# Designing a minibinder for a YdhG-like domain protein

The chemical problem here is to cover a mixed surface: aromatic and aliphatic side chains on strands and loops, bordered by lysines and arginines. A binder has to bury the greasy parts without stranding polar groups. The target is a YdhG-like domain-containing protein from Bacteroidota, and the binder is a 68-residue helical miniprotein.

Target sequence: MLNHIEEFYHKQNPTNREILLLLRSLILGLDDHLNEQWKYGVPFFCYNKKMFCYFWIDKKTHAPYIGVVEGGRIDHPLLEKGNRKRMKVLRLNPEEDLPIEGIEEALREALQYY

Starting binder: ESLRERIERLLRILRRAIRSKASPPIIEYLIRRINRLMDELAEEMEDYSEHFAYLLPSIIELVMEYEQ

Every structure and outcome here is a computed prediction, not a lab measurement. Each trial modifies the template, meaning the best design so far. Replacements are always in the binder, and target residues are labelled as such.

## The connecting loop and helix 3

Trial 1 puts histidine in place of Tyr48 and aspartate in place of Glu50, and my one word for the prediction is neutral. Tyr48, in the loop, only grazes target Lys59, while Glu50 on helix 3 has no stable partner. Neither newcomer finds one, so little changes and the template stays.

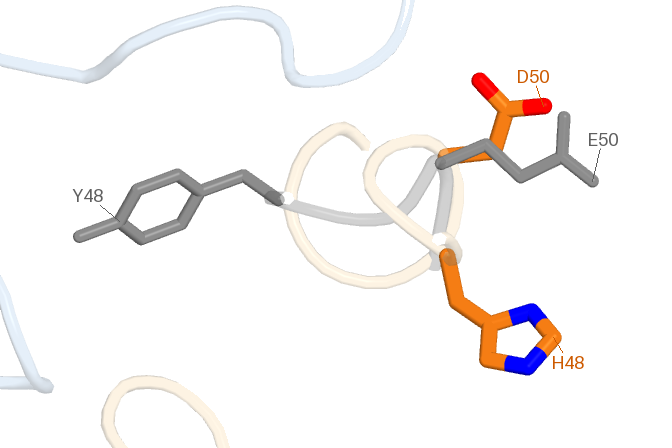
Histidine in place of Tyr48 and aspartate in place of Glu50, with the old binder overlaid on the new pose (old side chains gray, new orange; target residues, blue in other close-ups, are too distant to draw). Each close-up shows one of several predicted models, with close polar atoms joined by dashes; the discussion ignores those that don't recur across predictions.

Given alanine in place of Glu50 and proline in place of Glu61, trial 2 is expected to fall short of the template. Position 50 remains out of contact. Glu61 hydrogen-bonds to the backbone of target Lys85, Arg86 and Met87, whereas proline merely rests against Arg86. Losing those bonds probably matters, and proline may also strain helix 3.

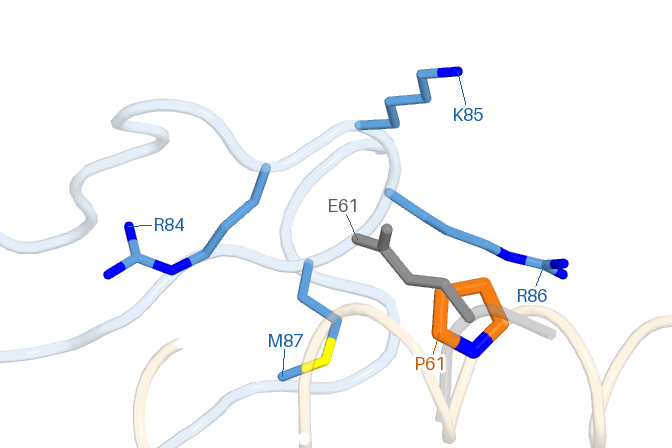
Proline in place of Glu61, with target Arg84 through Met87.

## Helices 2 and 3 around target Tyr40

The trial 3 variant has histidine in place of Met38, glutamine in place of Ala42, leucine in place of Val63 and asparagine in place of Glu65: a drop, predicted to bind far worse. In the template, Met38 lies against target Tyr40 and Val63 against target Met51, while Ala42 and Glu65 brush target Gly41 and Arg86, respectively. The variant cannot be placed reliably, so no single culprit emerges.

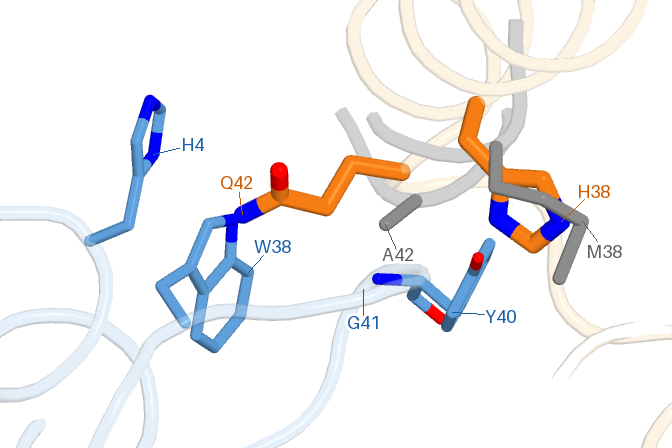
Histidine in place of Met38 and glutamine in place of Ala42, with target His4, Trp38, Tyr40 and Gly41.

Model output for trial 4, glutamine in place of Asn35 and tyrosine in place of Glu65: impaired binding. Asn35 on helix 2 both touches target Tyr40 and hydrogen-bonds to its backbone. Glutamine, a methylene longer, keeps only the packing, and binder Asp39 trades its bond to target Trp38 for one to that backbone. Tyr65 still only skims target Arg86, so I suspect the disturbed hydrogen bonds.

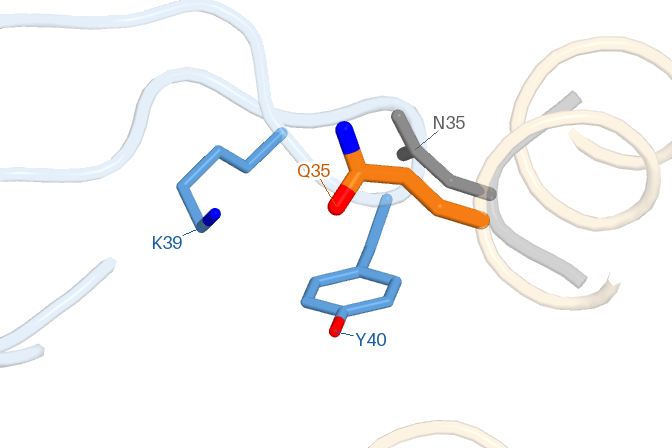
Glutamine in place of Asn35, with target Lys39 and Tyr40.

## Helix 3 along the strands and the Arg86 loop

Trial 5, glutamate in place of Asp47 and tryptophan in place of Leu56: likely a far poorer binder than the template. Asp47 hardly reaches target Lys59, but Leu56 nestles among target Tyr40, Val42 and Tyr54. No trustworthy pose remains, plausibly because an indole is too large for that space.

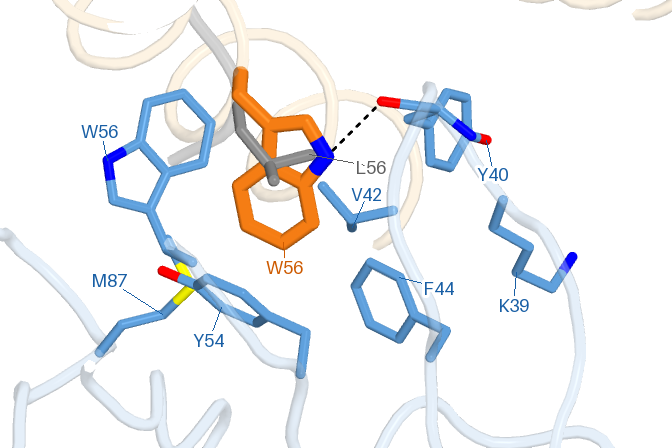
Tryptophan in place of Leu56, with target residues including Tyr40, Val42 and Tyr54.

If I had to sum up trial 6, aspartate in place of Pro57 and leucine in place of Met64, the prediction would be "better". Pro57 scarcely meets target Tyr54 and Met87; aspartate hydrogen-bonds to Tyr54 and forms a salt bridge with target Arg84. Leu64 keeps methionine's contacts with target Val69 and Arg86 and adds Met51. Binder Tyr48 also gains contacts with target Gln12 and Ile57. Either replacement could be responsible, and both enter the template.

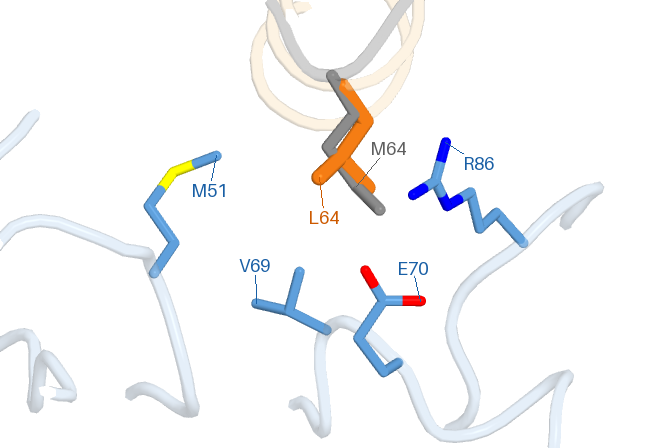
Leucine in place of Met64, with target Met51, Val69, Glu70 and Arg86.

With lysine in place of Glu61 and tyrosine in place of Leu64, trial 7 is expected to bind far less well than the template. Tyr64 gives up target Met51 and hydrogen-bonds to target Glu70, but Lys61 loses hold of the target's Lys85–Met87 loop. Backbone NH groups suit a carboxylate, and the basic surroundings probably repel lysine.

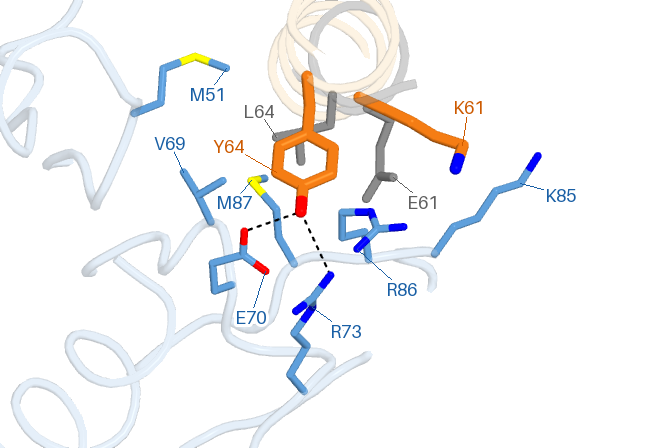
Lysine in place of Glu61 and tyrosine in place of Leu64, with target residues including Glu70, Lys85 and Arg86.

Trial 8 has only valine in place of Glu61: a drop, with weaker predicted binding. Valine cannot accept hydrogen bonds and makes no lasting target contact. This isolates position 61, and together with the proline and lysine variants suggests that the loop's backbone wants an acceptor.

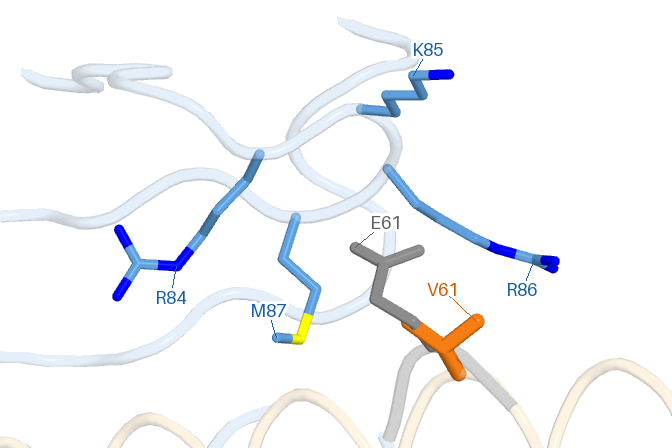
Valine in place of Glu61, with target Arg84 through Met87.

## The edges of the interface

For trial 9, proline in place of Tyr48 and aspartate in place of Gln68, the model reports improved binding. Proline keeps tyrosine's packing on target Ile57 but gives up Trp56 and the hydrogen bond to Gln12. At the C-terminus, simple contact with target Arg86 becomes a salt bridge. That charge pair or a stiffer loop could explain the gain, and both replacements carry forward.

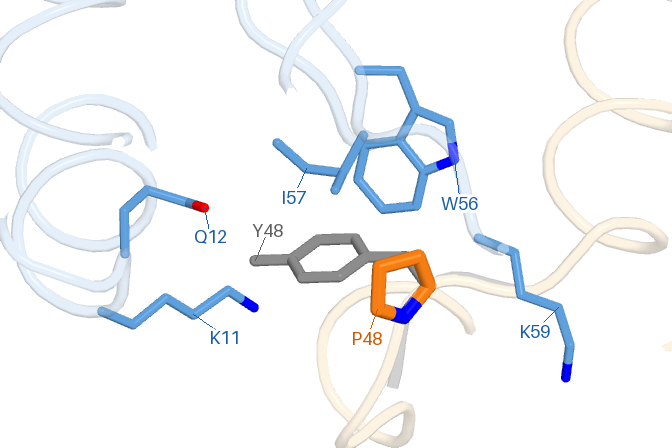
Proline in place of Tyr48, with target Lys11, Gln12, Trp56, Ile57 and Lys59.

Trial 10 combines glycine in place of Asp39, threonine in place of Ala42, glutamate in place of Asp47 and methionine in place of Leu64: likely a better binder than the template. Gly39 forfeits the hydrogen bond to target Trp38. Thr42, however, packs on that ring and bonds to the backbone of target Gly41, which alanine only touched. Binder Glu43 gains a bond to target His4. Position 47 stays out of contact, and the restored Met64 keeps target Val69 and Arg86 while losing Met51 and a backbone bond to Arg86. All four are adopted, with the credit unassigned.

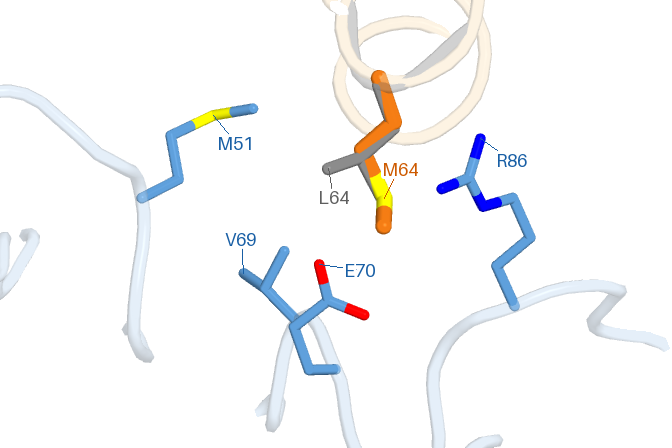
Methionine in place of Leu64, with target Met51, Val69, Glu70 and Arg86.

## The hydrophobic contacts and the supporting helix

In a word, trial 11, valine in place of Ile60, is predicted to be neutral. Both branched side chains reach target Phe44, Met51, Tyr54, Val69 and Met87, so this patch apparently tolerates one carbon fewer. The template keeps isoleucine.

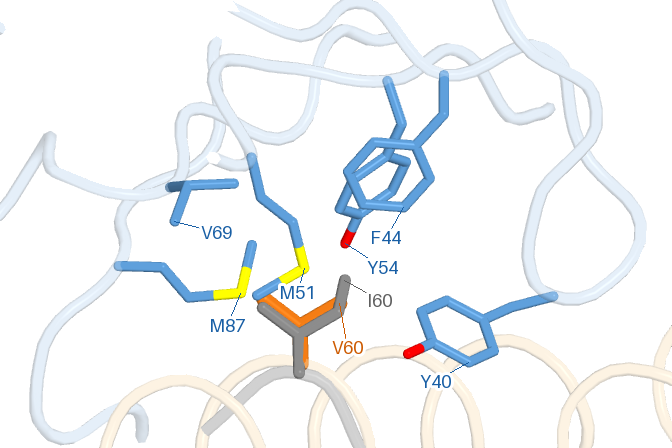
Valine in place of Ile60, with target Tyr40, Phe44, Met51, Tyr54, Val69 and Met87.

Given phenylalanine in place of Met38 and asparagine in place of Asp68, trial 12 is expected to fall far below the template. Phenylalanine still meets target Tyr40, though binder Thr42 loses target Trp38. Uncharged Asn68 cannot keep the salt bridge to target Arg86. Either the rigid ring or the missing charge could be costly.

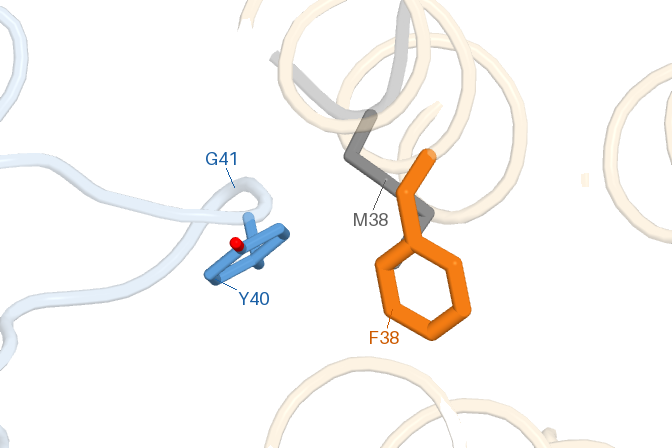
Phenylalanine in place of Met38, with target Tyr40 and Gly41.

Trial 13 has proline in place of Arg4: a keeper, predicted to bind better, and the new template. Neither residue has a steady target contact from this spot early in helix 1, and binder Glu61 even loses its bond to the backbone of target Met87. The contacts do not explain the gain.

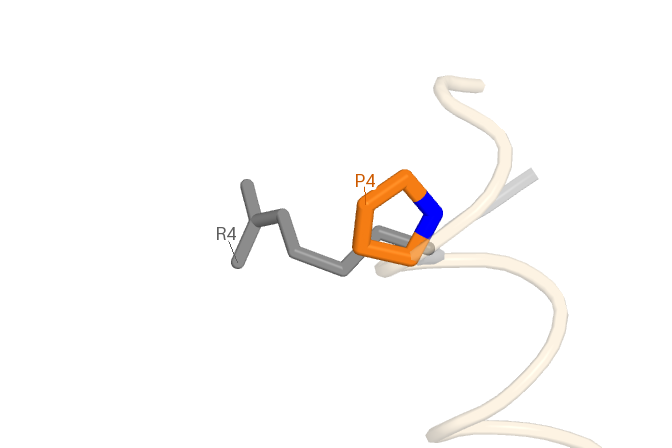
Proline in place of Arg4, with no target residue near enough to draw.

The model's verdict on trial 14, arginine in place of Ile59 and aspartate in place of Glu65, is severely impaired binding. Ile59 leans on target Tyr40, while Glu65 only brushes target Arg86. The variant has no dependable pose; my guess is that a long, charged side chain fits badly in this hydrophobic contact.

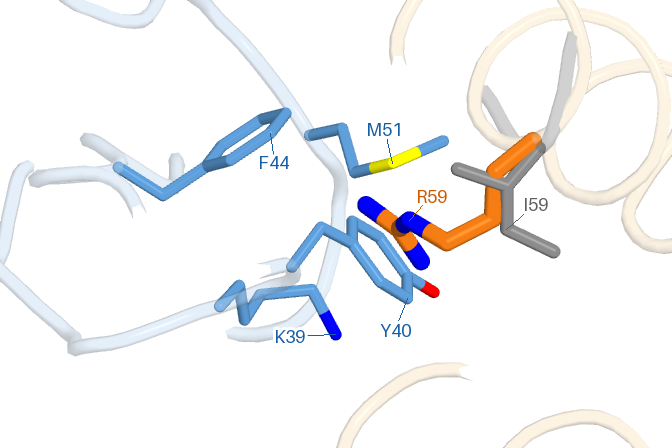
Arginine in place of Ile59, overlaid on the template's pose, with target Lys39, Tyr40, Phe44 and Met51.

## The polar rim and the face of helix 3

Trial 15, lysine in place of Glu46: likely on par with the template, which stays. Neither side chain engages the target from this loop position, which probably explains why charge reversal makes little difference.

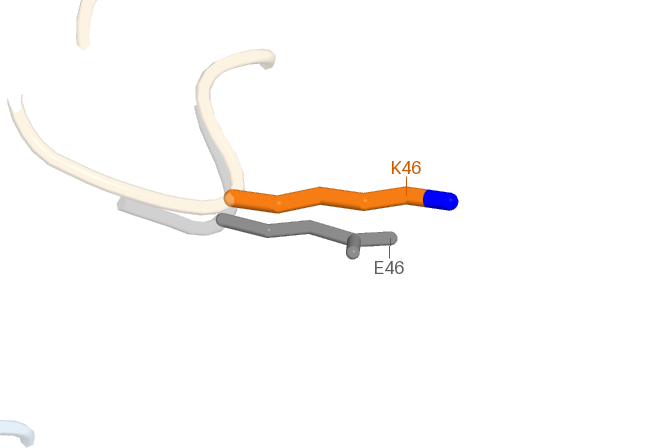
Lysine in place of Glu46, with no target residue near enough to draw.

My one-word summary of trial 16, arginine in place of Glu43 and aspartate in place of Glu50, is neutral, as modelled. Glu43 bonds to target His4 but sits near the like-charged target Glu7. Arginine only skims those residues and target Lys11, so losing a bond and relieving repulsion may cancel. Asp50 keeps glutamate's contact with target Lys59. Neither is adopted.

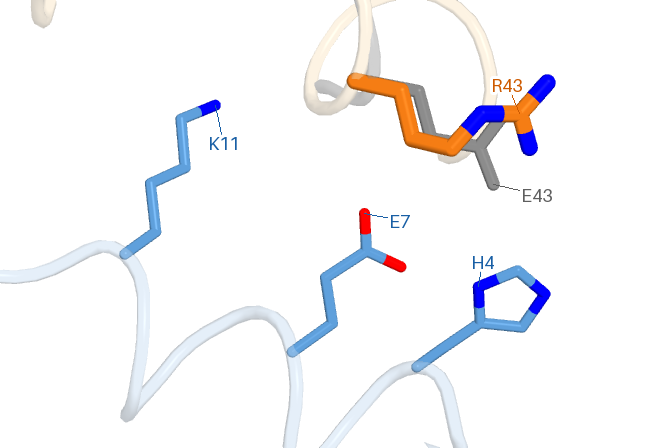
Arginine in place of Glu43, with target His4, Glu7 and Lys11.

With aspartate in place of Glu50 and valine in place of Ile60, trial 17 is expected to roughly equal the template, so it is not kept. Asp50 again touches target Lys59. Val60 loses target Tyr54 but holds the rest of the patch, consistent with the earlier tolerance of both replacements.

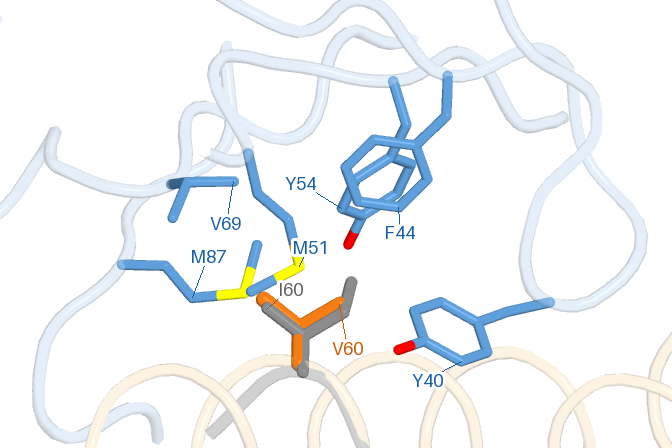
Valine in place of Ile60, with target Tyr40, Phe44, Met51, Tyr54, Val69 and Met87.

## The whole interface

The best design comes from trial 13, with a confidently modelled interface and far better predicted binding than the start. Its new residues are Pro4, Gly39, Thr42, Glu47, Pro48, Asp57 and Asp68.

Final binder: ESLPERIERLLRILRRAIRSKASPPIIEYLIRRINRLMGELTEEMEEPSEHFAYLLDSIIELVMEYED

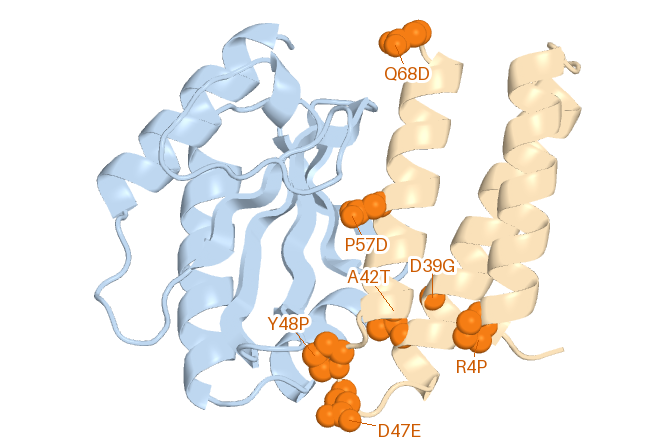
The final complex, with the target pale blue, the binder pale orange and side chains that differ from the start as orange spheres.

The predictions favor moderately sized hydrophobic residues at the center: binder Met38, Leu56 and Ile59 around target Tyr40, isoleucine or valine at 60 over target Phe44 and Met51, and methionine or leucine at 64 against target Val69. Around these, they favor short hydrogen-bonding residues, with Asn35 and Thr42 meeting the backbone of target Tyr40 and Gly41. The target's Arg84–Met87 loop suits binder carboxylates: Asp57, Glu61 and Asp68. Of these, only Glu61 is tested alone.

The models argue against removing that carboxylate and, less conclusively because the replacements come in groups, against rings at 38, 56 or 64, glutamine at 35, arginine at 59 and asparagine at 68. Binder positions 43, 46 and 50 look more forgiving.